# Single substitutions in a minibinder against a DUF1801 protein

A tyrosine projects from a loop of the target, and the starting binder gathers aromatic and aliphatic side chains around it. The target is a DUF1801 domain-containing protein from Bacteroidota, possibly represented here by just one domain, and the binder is a helical miniprotein of 73 residues.

Target sequence: MLEDLNNFYLNKAEPERSVFMALRHIIINFDQEITEAWKYRMPCFCYRGKPFCYLWKDKVSEAPYLLVVKGGQIDHPSLVQGNRAKMKILPIDVAQDIPINEIKEVLTLAKALY

Starting binder sequence: GAEEILALVRLMRKARKAGKSAKQTRALAKRKMPEAYRKLKEVFDVEGEDEDFIDVVIDFSDDEIRQYAEAYQ

The predicted pose of the binder on its target:
Amino acid sequence: MLEDLNNFYLNKAEPERSVFMALRHIIINFDQEITEAWKYRMPCFCYRGKPFCYLWKDKVSEAPYLLVVKGGQIDHPSLVQGNRAKMKILPIDVAQDIPINEIKEVLTLAKALY
Amino acid sequence: GAEEILALVRLMRKARKAGKSAKQTRALAKRKMPEAYRKLKEVFDVEGEDEDFIDVVIDFSDDEIRQYAEAYQ
């Protein structure tokens, strides 16, 4: 559990490792009621004891993304739903600066649904 | 394989869309495709009867399911 969580972050090549660590920091520090767990082989961030978002990586593009649990209830240009009923993703381009403002906008909208 | 796991996820999506509860969907999966169900839990590192698992896994895209199956099977 804790070992698997640490390995998710540490067993990646740069620049992905730094990007995932930065994303972790942004999410954890967004609100003091957010906690981190390991579920379904990925980091799970919980708000008030309920799943809030996950971190995952697309294997083909190798791009990180946030999987936003209540994303389907959020209208934001950075979120992509695809065929999902409830969740949306926020893709991260590792070749660009982390879009901190867009991430915080999405997390603010998501938090309001709890 | 990945296609067997994906076929199971599609079955579960269809069952939930048809109005079956998560418990009924799990029972259907275990009855119709027991080996695929065992592999799906193994792929997602699920032990026992995780109540949220069914609804979480069916909301992943086909590409995400394939990635999990390829990485952890």

All structures and binding outcomes described here are predictions, with no experimental measurement behind them. Each variant makes one substitution in the baseline, the best design up to that point, and is compared with it.

## D50N

The modelled interaction gets weaker with D50N, so aspartate stays. This binder loop residue hydrogen-bonds to the loop tyrosine, target Y40, as either the acid or the amide, and binder Y68 gains contact with target R41. These contacts do not explain the loss, although a negative charge may be useful near such a basic loop.

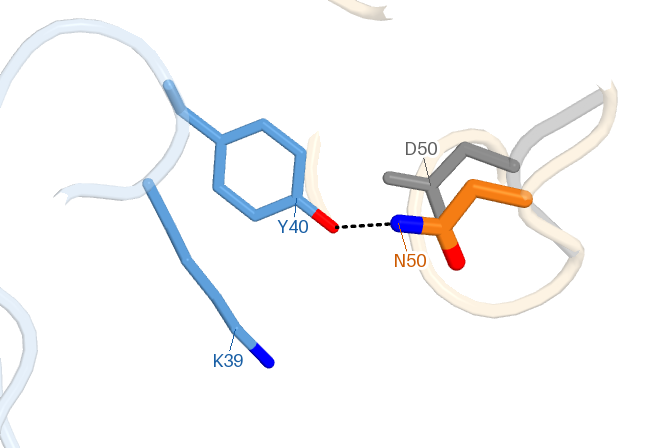
D50N beside target K39 and Y40, with the old side chain in gray, the new one in orange and target residues in blue. These views use one predicted model apiece and draw its polar contacts as dashes; a bond that most other predictions lack is treated as absent in the text.

## V43E

V43E, in binder helix 3, comes out behind in the prediction and is dropped. The hydrogen bond to target R41 uses the binder's main chain and survives the change. Glutamate forms no salt bridge with that arginine, so it may bring a desolvation cost with nothing in return.

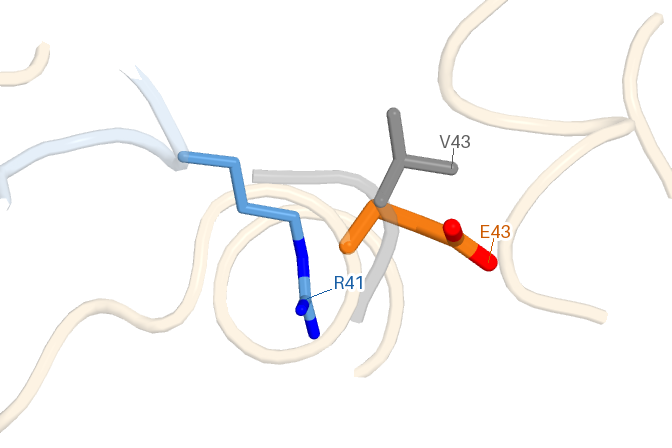
V43E next to target R41.

## F44Y

Predicted binding is essentially unchanged by F44Y, and the baseline stands. Either ring rests against target Y40 from helix 3, and the added hydroxyl finds no partner on the target. Elsewhere, binder Y68 picks up target R41, while binder Q67 loses its hydrogen bond to the backbone of target K59.

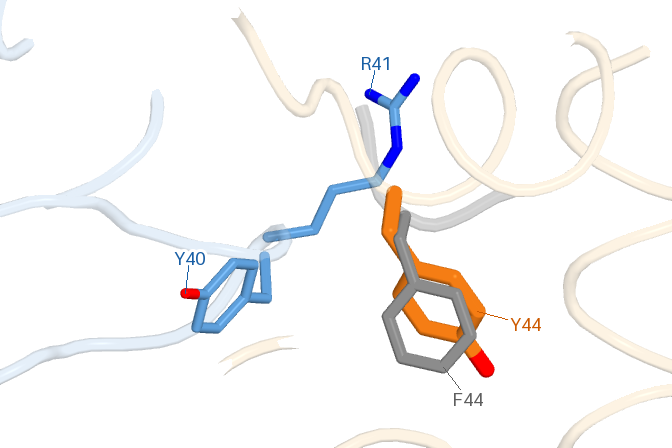
F44Y with target Y40 and R41.

## F44I

F44I comes out about level in the prediction and is not adopted. Isoleucine still meets target Y40, suggesting that this contact does not require an aromatic ring. Binder Y68 gains target R41, whereas binder F53 and F60 lose touch with target Y40 and L67, respectively.

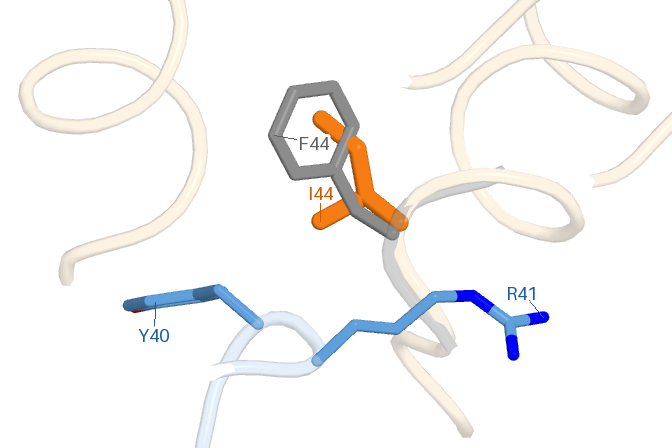
F44I with target Y40 and R41.

## F60Y

F60Y is predicted to destabilize the complex, and phenylalanine is retained. From the loop after helix 4, binder F60 sits against target M42, L67 and M87. Tyrosine leaves this nonpolar patch to contact target W56 and hydrogen-bond to the backbone of target Y40. The binder shifts as well, and its E42 loses a main-chain hydrogen bond to target R41. The patch probably accommodates a hydroxyl poorly.

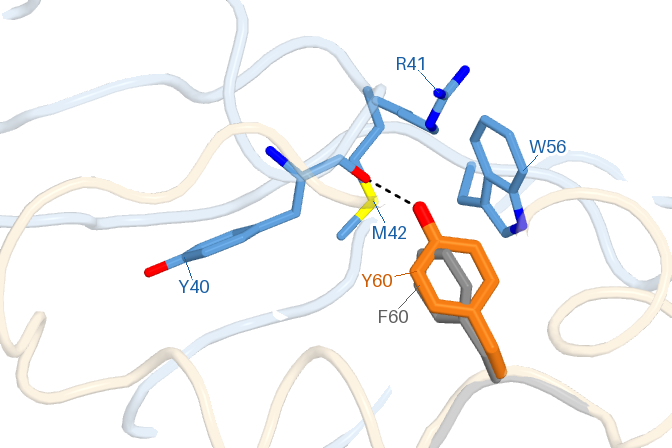
F60Y among target Y40, R41, M42 and W56, with the old binder superimposed on the new pose.

## Y68H

The Y68H variant is predicted to bind more tightly and becomes the baseline. Histidine, in helix 5, keeps the tyrosine's hydrogen bond to the backbone of target Y40 and its contact with target W56, and also reaches target M42. The smaller ring seems to fit more closely while still offering a polar group. The gain comes even though binder Q67 loses its bond to the target K59 backbone and binder D63 approaches the like-charged target D58.

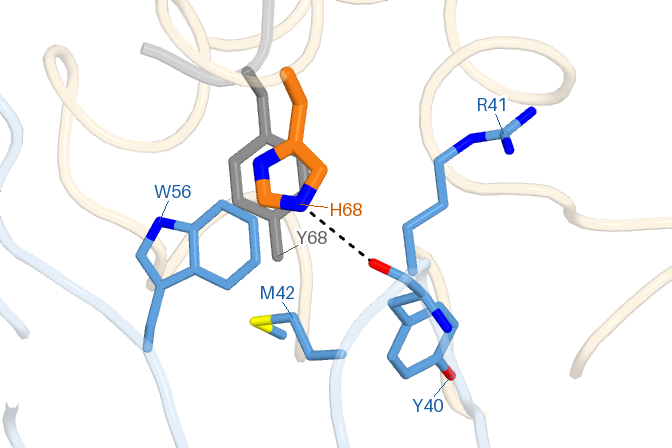
Y68H among target Y40, R41, M42 and W56.

## D45F

D45F makes no appreciable difference to the modelled interaction and is set aside. In the loop after helix 3, phenylalanine lies against target R41, as aspartate does. New contacts, from binder V57 to target Y40 and from binder Q67 to the target K57 backbone, may offset the lost hydrogen bond between binder D50 and target Y40.

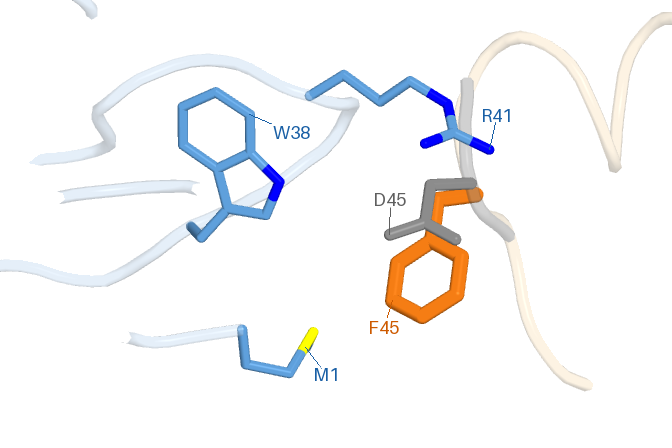
D45F near target M1, W38 and R41.

## D45S

With D45S, predicted binding holds steady and the baseline is unchanged. Serine also contacts target R41, and binder D50 again loses its bond to target Y40. Acidic, aromatic and small polar residues perform alike here, which suggests that the side-chain contact contributes little.

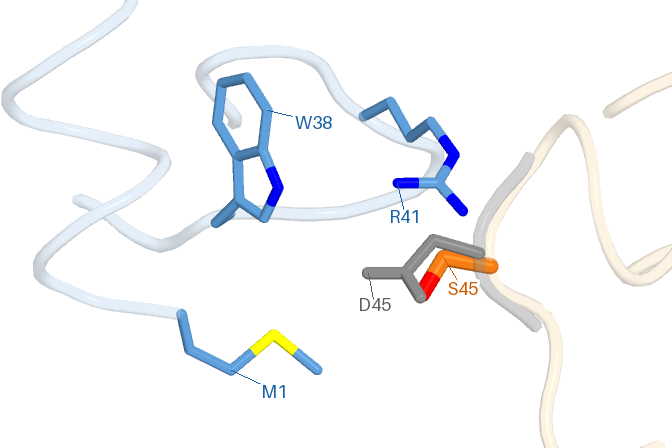
D45S near target M1, W38 and R41.

## F60N

F60N comes out far behind in the prediction and is discarded. In the baseline, binder F60 touches target Y40, M42, L67 and M87. The variant cannot be placed reliably on the target, so its contacts are unknown. A short, polar amide presumably cannot replace the ring on this hydrophobic surface.

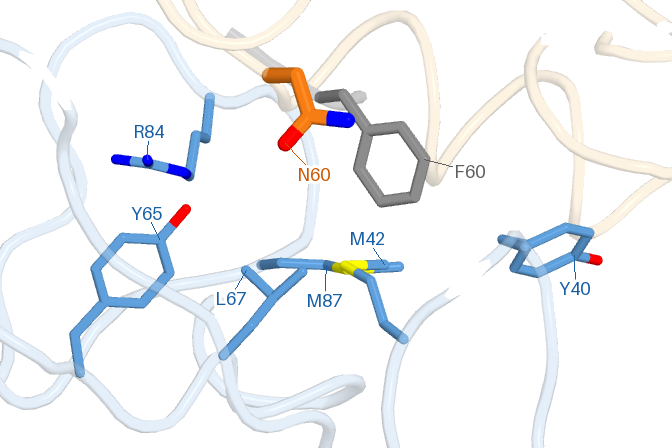
F60N with target Y40, M42, Y65, L67, R84 and M87.

## D45G

D45G is predicted to stabilize the complex, making Y68H+D45G the baseline. Glycine gives up nearly all of the aspartate's contact with target R41, while binder Q67 gains a hydrogen bond to the target K57 backbone. That bond also appears with D45F, so it is unlikely to be the whole explanation. Glycine may allow a loop conformation that is less accessible to other residues.

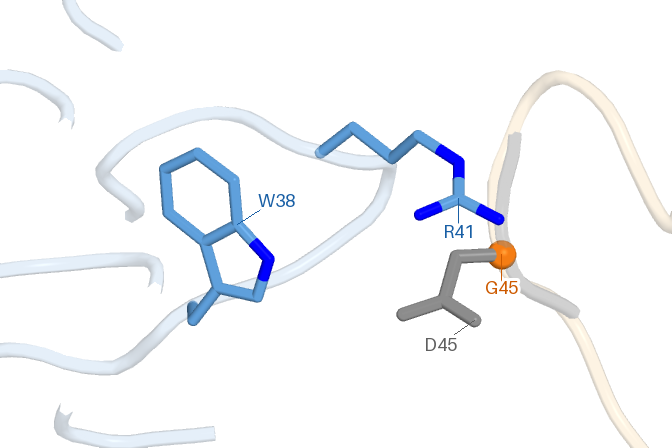
D45G beside target W38 and R41.

## D55E

The prediction is about the same with D55E, which is not carried forward. Aspartate in helix 4 only grazes target K86, whereas the longer glutamate forms a salt bridge with it. Ion pairs at the edge of an interface often scarcely repay the cost of shedding water and ordering flexible side chains, as may be the case here.

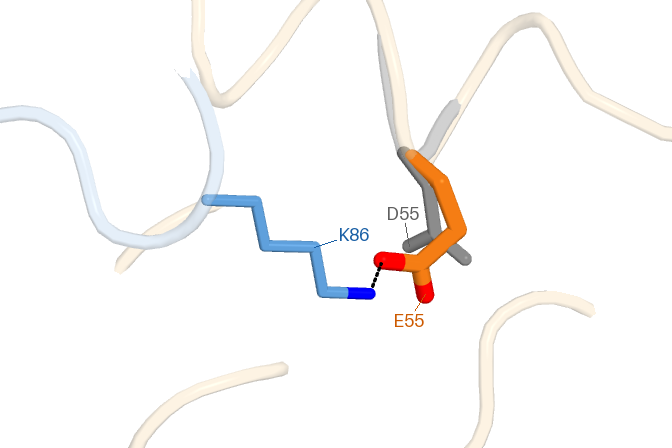
D55E next to target K86.

## G45N

The G45N variant is predicted to bind more weakly, so glycine remains. Asparagine restores packing against target R41, but binder D50 no longer leans on target Y40, and binder Q67 loses its bond to the target K57 backbone. This fits the idea that loop freedom matters more here than side-chain contact.

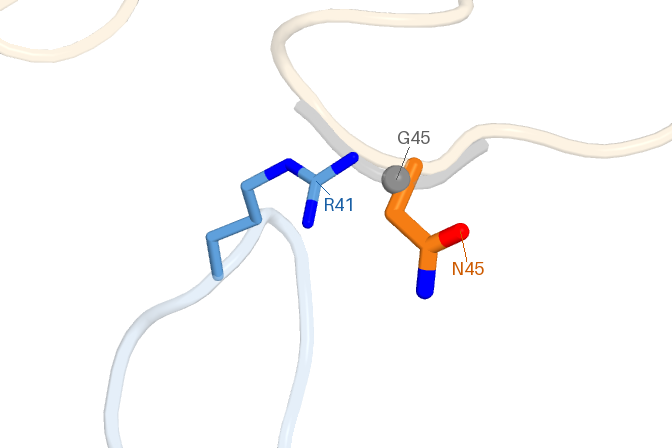
G45N next to target R41.

## F60R

F60R weakens the modelled interaction and is not kept. Arginine lies against target M42 and W56, abandoning the phenylalanine's contacts with target Y40, L67 and M87. A salt bridge forms between binder D50 and target K39, but the one between binder E64 and target R84 breaks. Arginine's long aliphatic stem may replace some of the ring's packing, which could explain why it costs less than asparagine.

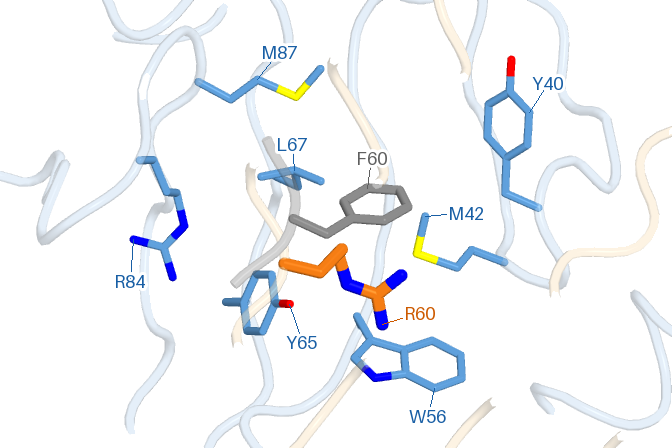
F60R among target Y40, M42, W56, L67 and M87.

## Q67R

Q67R is predicted to destabilize the complex severely, and glutamine stays. From helix 5, binder Q67 hydrogen-bonds to target W56 and the target K57 backbone while resting on target K59. Arginine packs against target W56 and K59 and bonds instead to the backbone of target D58 and K59, with its charge close to target K57. Repulsion and the loss of the original hydrogen bonds probably outweigh the new ones.

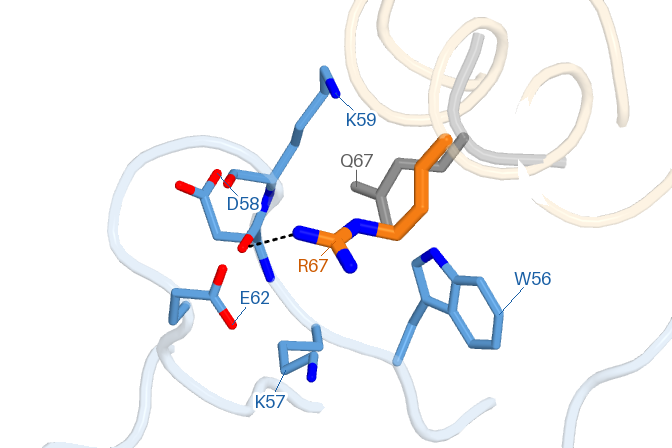
Q67R with target W56, K57, D58, K59 and E62.

## E64L

The modelled interaction gets stronger with E64L, which joins the baseline. Glutamate in helix 5 hydrogen-bonds to target Y65 and forms a salt bridge with target R84. Leucine trades these for packing against target M42 and W56, suggesting that covering this nonpolar surface is worth more than the polar pairings. Binder D63 also gains a hydrogen bond to the target K59 backbone, while binder F60 loses contact with target M87.

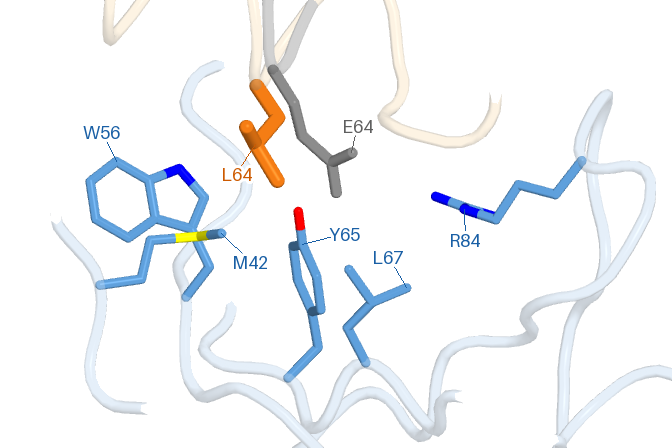
E64L among target M42, W56, Y65, L67 and R84.

## F44W

F44W comes out behind in the prediction, and phenylalanine is kept. Tryptophan contacts target Y40 just as phenylalanine does, so the contacts offer no explanation. Since tyrosine and isoleucine are tolerated in the starting design, the indole may simply be too bulky.

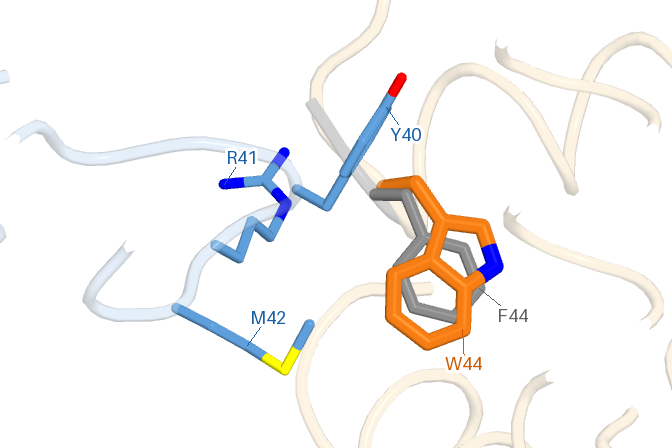
F44W beside target Y40, R41 and M42.

## D45G+E64L+Y68H

The best design overall carries D45G+E64L+Y68H. It is predicted to bind far more tightly than the starting binder, and its interface is modelled with confidence.

Final binder sequence: GAEEILALVRLMRKARKAGKSAKQTRALAKRKMPEAYRKLKEVFGVEGEDEDFIDVVIDFSDDLIRQHAEAYQ

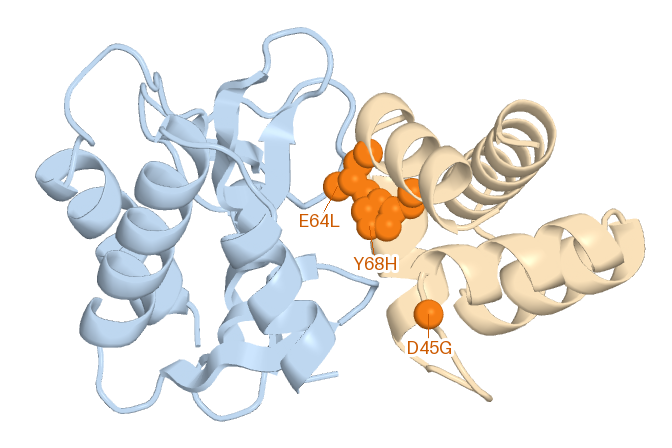
The whole final complex, with the target in pale blue, the binder in pale orange and the substitutions D45G+E64L+Y68H as orange spheres.

## What the predictions favor against this target

The predictions favor a binder that surrounds target Y40 and covers the neighboring nonpolar surface of target M42, W56 and L67. Binder F44, V46, F53, V56 and F60 enclose the tyrosine, and binder D50 hydrogen-bonds to it, faring better as an acid than as an amide. Binder position 60 prefers phenylalanine to every alternative tried, whereas position 44 accepts phenylalanine, tyrosine or isoleucine.

On binder helix 5, the favored residues are a hydrophobic leucine at 64, a neutral, hydrogen-bonding glutamine at 67 and a compact histidine at 68. Glycine does best at loop position 45. Binder D59 hydrogen-bonds to the backbone of target A85, K86 and M87 in both the starting and final designs, although no variant tests its importance.

The models argue against polar or charged groups at binder position 60, arginine at 67 beside the target's lysines, glutamate at 43 and tryptophan at 44. An added salt bridge to target K86 brings no clear predicted benefit, and nonpolar fit around target M42 and W56 appears to count for more.